The target is a polymerase nucleotidyl transferase domain-containing protein from Actinomycetes. Its site combines a nonpolar patch, a cluster of acidic side chains on strands, and nearby arginines.

Target sequence: MSGPEQPGRPSPRRIAEVDAFVQRIARWAADRADIVGLLLVGSFARDTAGPDSDVDIVLLTTDEPRYLDGAWAVDLRLGRLVRTRSWGPITELRYATASGLEVEMGIGSPGWAATDPVDPGTHRVVTDGARVLHDPAGMLAELLAACHAEGRRRT

Starting minibinder, 63 residues: FELTEEELRAIRRAMREERGAKRLLERIAERTGHAFFFRSYIKRLEKGDSPRDVLREVYRIFT

This is the structural model for those sequences.
């Protein structure tokens, strides 16, 4: 008898909901000069999401305090802030949307994506699987390239 | 960054005993200042993933 079974994939409705959110946040970020990067991480970035998977995004900003209250989340229809948690350079805000989809927004400074050297936690997240959603200066593209080059050299 | 010999021994013990994994990684994250590195491992433990599997992955990184 195998262990707990994965119930399968997200419903088509949930997939469409996540796709719509991804497009919405990218458009929203494009209007904000302080946002220098958006990176989708976690199971949706790896295409391994299940029915209960949350959306996990890193938001890099030059004005972190702007994102530590709830006012900005109304524009994105993120719903209720459930939890705030700290992970070193990233402040994680977890939201519960009206549909039951949960979204974790990791707020950090541009330094999180530095490539000289790449932070070990950043490297882990990128090499596990990440998708660039917003990158006006090419900073995230450079980060991904740096992580890929390091991986190949070590292998 | 590195883990201390004591931390590596504690990881091996926690793998064998299959208890205390989350608290151990939290203490290591605090000592090293690399909490974000340990985020995914700690969250996997919170979701009920195998402590042995999670700790084995961490151990291999530092040995």

The binder engages mainly through its third helix, which meets target Trp87, the surface around Pro120, and the acidic Asp56, Glu92 and Glu104. All structures and binding outcomes here are computed predictions, with no measurements behind them. Each design is built on and compared with the best so far, called the parent sequence.

Phe1Leu ranks better and is carried forward. Both side chains rest against target Pro120 from the binder's N-terminal loop, so the contacts do not explain the gain, though the smaller leucine may fit more easily.

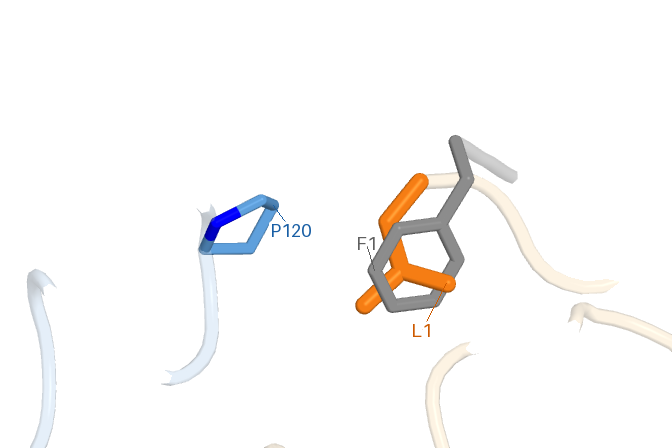
Phe1Leu beside target Pro120, with the old side chain gray, the new one orange and target residues blue. Dashes in these pictures mark polar contacts in a single prediction; a bond that most other predictions lack is treated as absent in the text.

Glu26Thr/Lys43Pro/Glu46Pro is predicted to be strongly deleterious, and no reliable complex emerges. In the parent sequence, Lys43 pairs with target Glu92 and Glu104, and Glu46 with target Arg85, while Glu26 makes no lasting contact. The prolines remove those charges and probably disrupt the third helix.

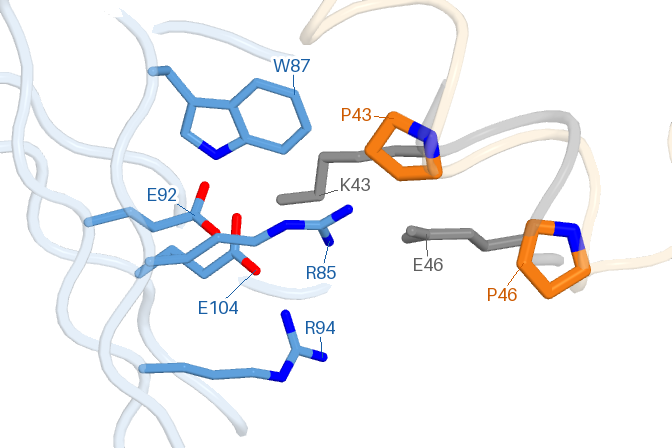
Lys43Pro and Glu46Pro overlaid on the parent complex, with target Arg85, Trp87, Glu92 and Glu104.

Leu1Tyr ranks far worse. Leucine lies against target Pro120, whereas the tyrosine design cannot be placed with confidence. Since phenylalanine was accommodated here, the added hydroxyl may matter more than the ring.

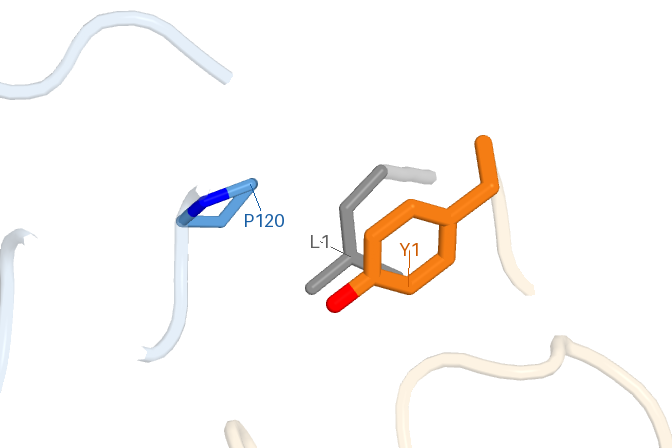
Leu1Tyr next to target Pro120.

For Phe37Gln/Lys43Arg, the prediction is a large loss, with the binder's placement uncertain. Binder Phe37 had covered target Pro120, Gly121 and Arg124, a role that polar glutamine may fill poorly. Arginine keeps the charge at binder position 43 but changes its shape, so either mutation could be responsible.

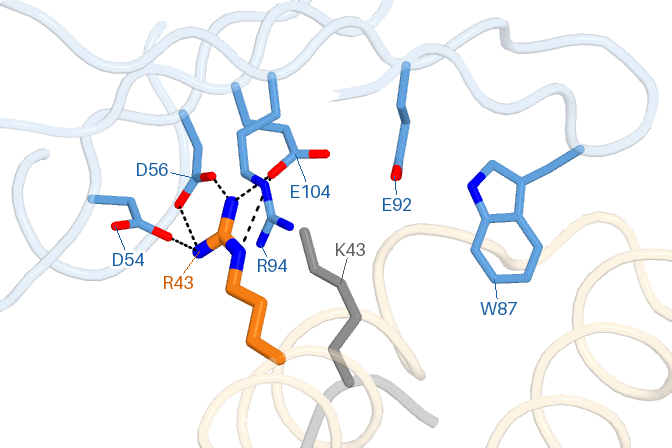
Lys43Arg among target Asp56, Trp87, Glu92 and Glu104.

Arg39Lys/Ser40Asn ranks worse. Binder Lys39 still leans on target Trp87 but loses arginine's salt bridges to Asp56, Glu92 and Glu104, and Asn40 gives up serine's glancing contact with target Arg124. Positive charge alone may be insufficient: arginine's broad guanidinium group can span carboxylates more readily than lysine's amine.

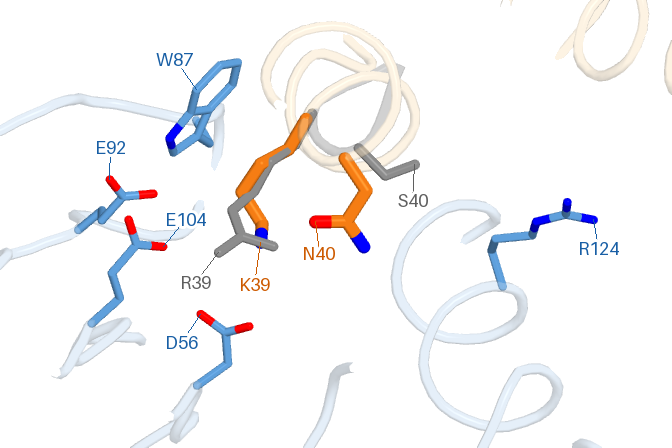
Arg39Lys and Ser40Asn with target Asp56, Trp87, Glu92, Glu104 and Arg124.

Phe36Leu/Phe37Val is predicted to be highly deleterious and yields no dependable binding arrangement. Binder Phe36 normally nestles among target Trp87, Ile90, Trp112, Gly121 and Val125, with Phe37 alongside. Both replacements remain hydrophobic, suggesting that size or aromatic shape matters at one or both positions.

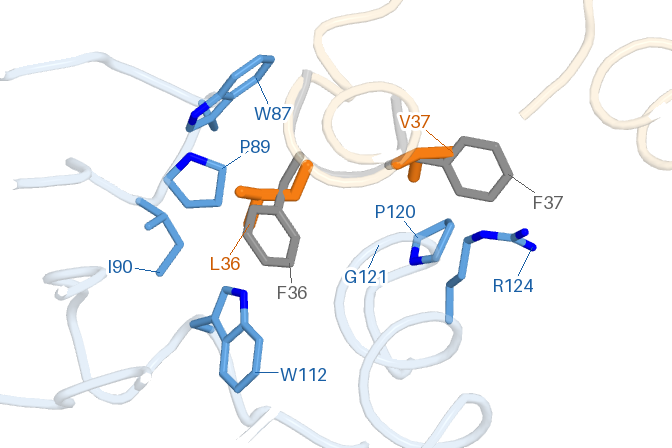
Phe36Leu and Phe37Val superimposed on the parent complex, with target Trp87, Ile90, Trp112, Pro120 and Arg124.

Tyr41Asp/Thr63Val ranks far better and becomes the parent sequence. Binder Tyr41 lay against target Arg124 and hydrogen-bonded to it; Asp41 forms a salt bridge instead, and the backbone of binder Phe37 gains a hydrogen bond to the same arginine. Position 63 has no stable target contact before or after, making the aspartate the likelier cause, although it is not tested alone.

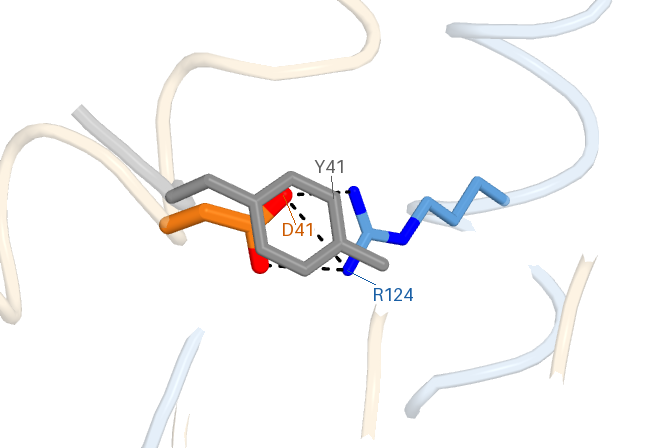
Tyr41Asp beside target Arg124.

With Arg39Leu/Glu46Leu, the design ranks far worse and has no convincing bound structure. Leucine can replace neither the salt bridges from binder Arg39 to the acidic cluster nor that from Glu46 to target Arg85. Because leucine suits helices, lost charge pairing is a more plausible explanation than a broken helix.

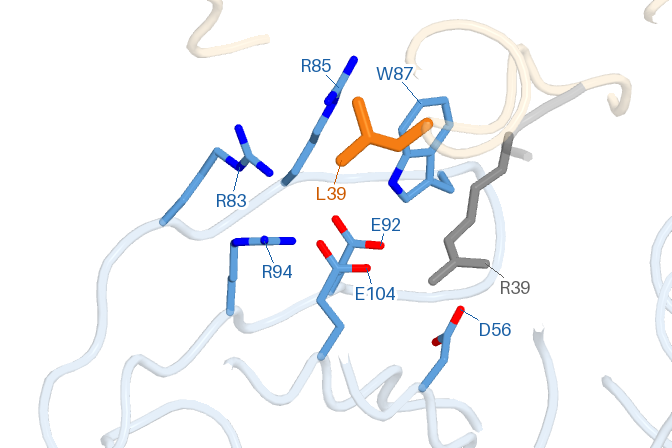
Arg39Leu overlaid on the parent complex, with target Asp56, Trp87, Glu92 and Glu104.

Ala10Ile/Ala14Leu/Phe36Trp is predicted to be strongly deleterious. Binder Trp36 keeps phenylalanine's partners and also reaches target Val58 and Pro89, while positions 10 and 14 in the first helix stay off the interface. The indole may crowd the site, or the larger first-helix residues may disturb the binder's own packing.

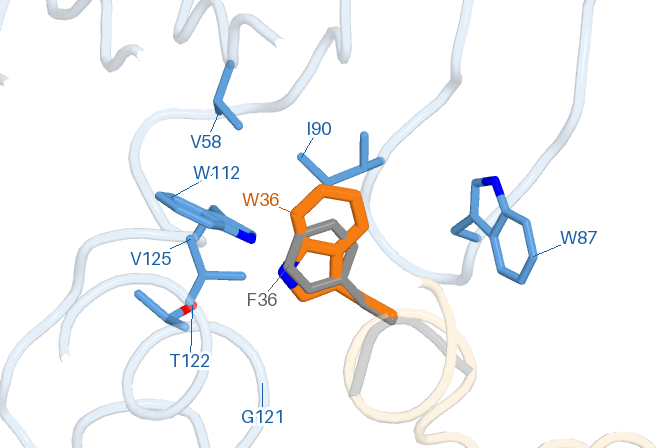
Phe36Trp among target Val58, Trp87, Ile90, Trp112 and Val125.

Phe37Asp/Asp41Ser/Glu46Tyr ranks much worse, leaving the complex unresolved. The mutations remove the ring that covers target Pro120 and the carboxylates that pair with target Arg124 and Arg85. Any of these losses could contribute.

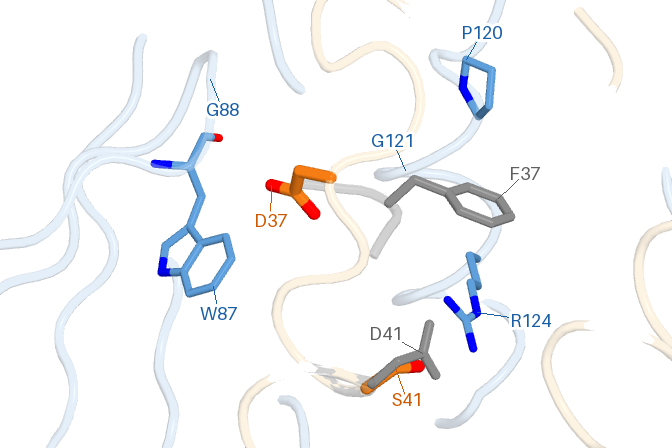
Phe37Asp and Asp41Ser placed on the parent complex, with target Pro120, Gly121 and Arg124.

The prediction for Leu1Val/Phe38Trp is deleterious. Binder Val1 still meets target Pro120, and Trp38 only grazes target Arg124, as phenylalanine did. These unchanged contacts leave the decline unexplained.

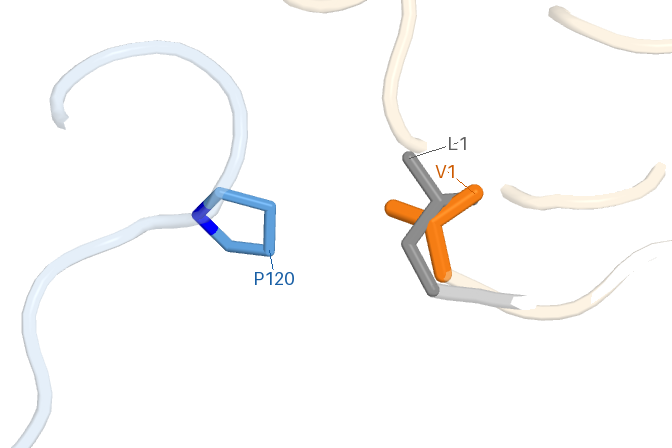
Leu1Val beside target Pro120.

His34Asn/Phe36Trp ranks worse. In the binder loop before the third helix, histidine's contact with target Pro120 gives way to a faint one between asparagine and target Asp119. Trp36 again extends to target Val58 and Pro89, and binder Lys43 now sits near the like-charged target Arg83. Looser loop packing, crowding or repulsion might each play a part.

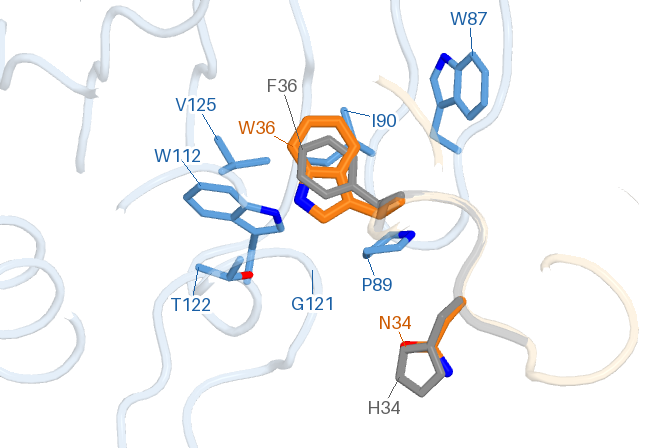
His34Asn and Phe36Trp with target Trp87, Pro89, Ile90, Trp112 and Val125.

Phe36Trp/Ile42Val is predicted to be deleterious. Binder Val42 retains isoleucine's contact with target Trp87, and Trp36 shows the same wider footprint. Every design with this tryptophan has ranked below its parent sequence, suggesting that phenylalanine fits better, though other mutations always accompany it.

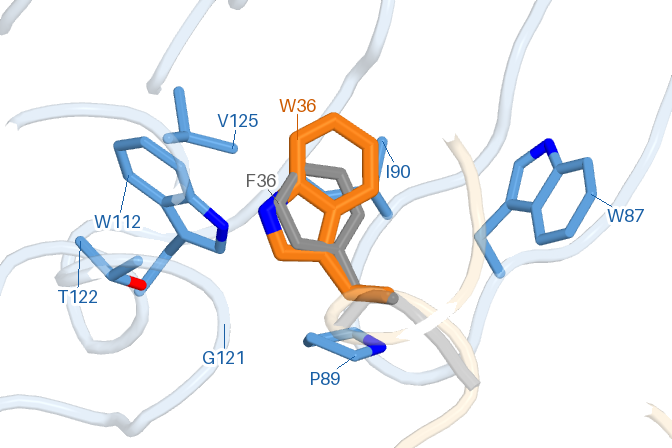
Phe36Trp surrounded by target Trp87, Pro89, Ile90, Trp112 and Val125.

Glu5Arg/Ser40Asp/Arg60Glu is predicted to be beneficial, and all three mutations are kept. Binder positions 5 and 60 make no persistent target contact in either form. Ser40 brushed target Arg124, whereas Asp40 lies near the like charges of target Asp56 and Asp128. Binder Arg39 loses its bridge to target Glu104, and binder Lys43 is no longer close to target Arg94. Relief of that repulsion or altered charge within the binder might help, but the contacts offer no clear explanation.

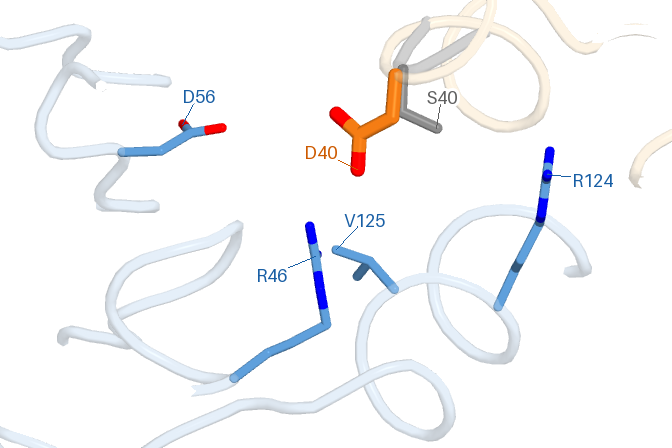
Ser40Asp with target Arg46, Asp56, Arg124 and Val125.

Asp41Arg ranks far worse, and the binder no longer has a well-defined position. This lone mutation replaces the partner of target Arg124 with a like charge, supporting the inference that charge complementarity matters here.

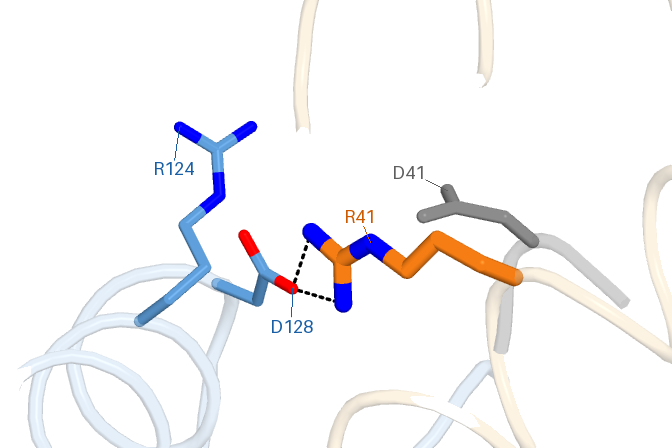
Asp41Arg near target Arg124 and Asp128.

Ala10Arg/His34Pro is predicted to be highly deleterious. Binder Pro34 loses histidine's contact with target Pro120, and position 10 remains off the interface. Binder Arg39 regains its bridge to target Glu104 without rescuing the design. Proline may distort the loop, though an effect of Arg10 on the fold cannot be excluded.

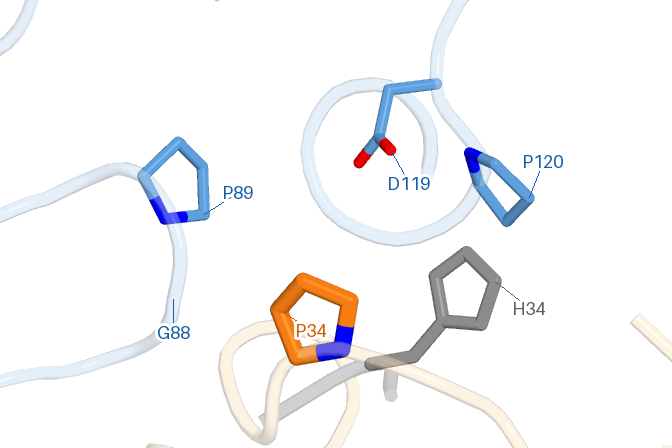
His34Pro with target Gly88, Pro89, Asp119 and Pro120.

The best design overall carries Phe1Leu/Glu5Arg/Ser40Asp/Tyr41Asp/Arg60Glu/Thr63Val. It ranks far better than the start and has a confidently predicted interface, in which binder Lys43 also pairs with target Asp56 and binder Ile61 rests on target Arg124.

Final sequence: LELTREELRAIRRAMREERGAKRLLERIAERTGHAFFFRDDIKRLEKGDSPRDVLREVYEIFV

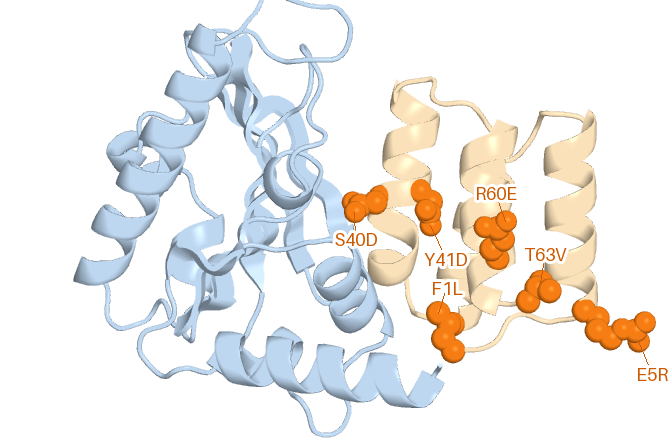
The whole final complex, with the target pale blue, the binder pale orange and side chains that differ from the start as orange spheres.

The predictions favor a binder helix that combines aromatic packing with matched charges. Phenylalanine at 36 suits the patch formed by target Trp87, Ile90, Trp112 and Val125, and phenylalanine at 37 covers target Pro120 and Gly121. Binder Ala35 and Ile42 add packing on Trp87, while Leu1 and His34 meet Pro120. The preferred charges are arginine at 39 and lysine at 43 toward the acidic cluster, aspartate at 41 toward target Arg124, and glutamate at 46 toward target Arg85.

The clearest things to avoid, each tested alone, are tyrosine at 1 and arginine at 41. Combined mutations also argue against proline in the third helix or the loop before it, smaller or polar replacements for the phenylalanine pair, tryptophan at 36, and removal of the charges at 39, 43 and 46.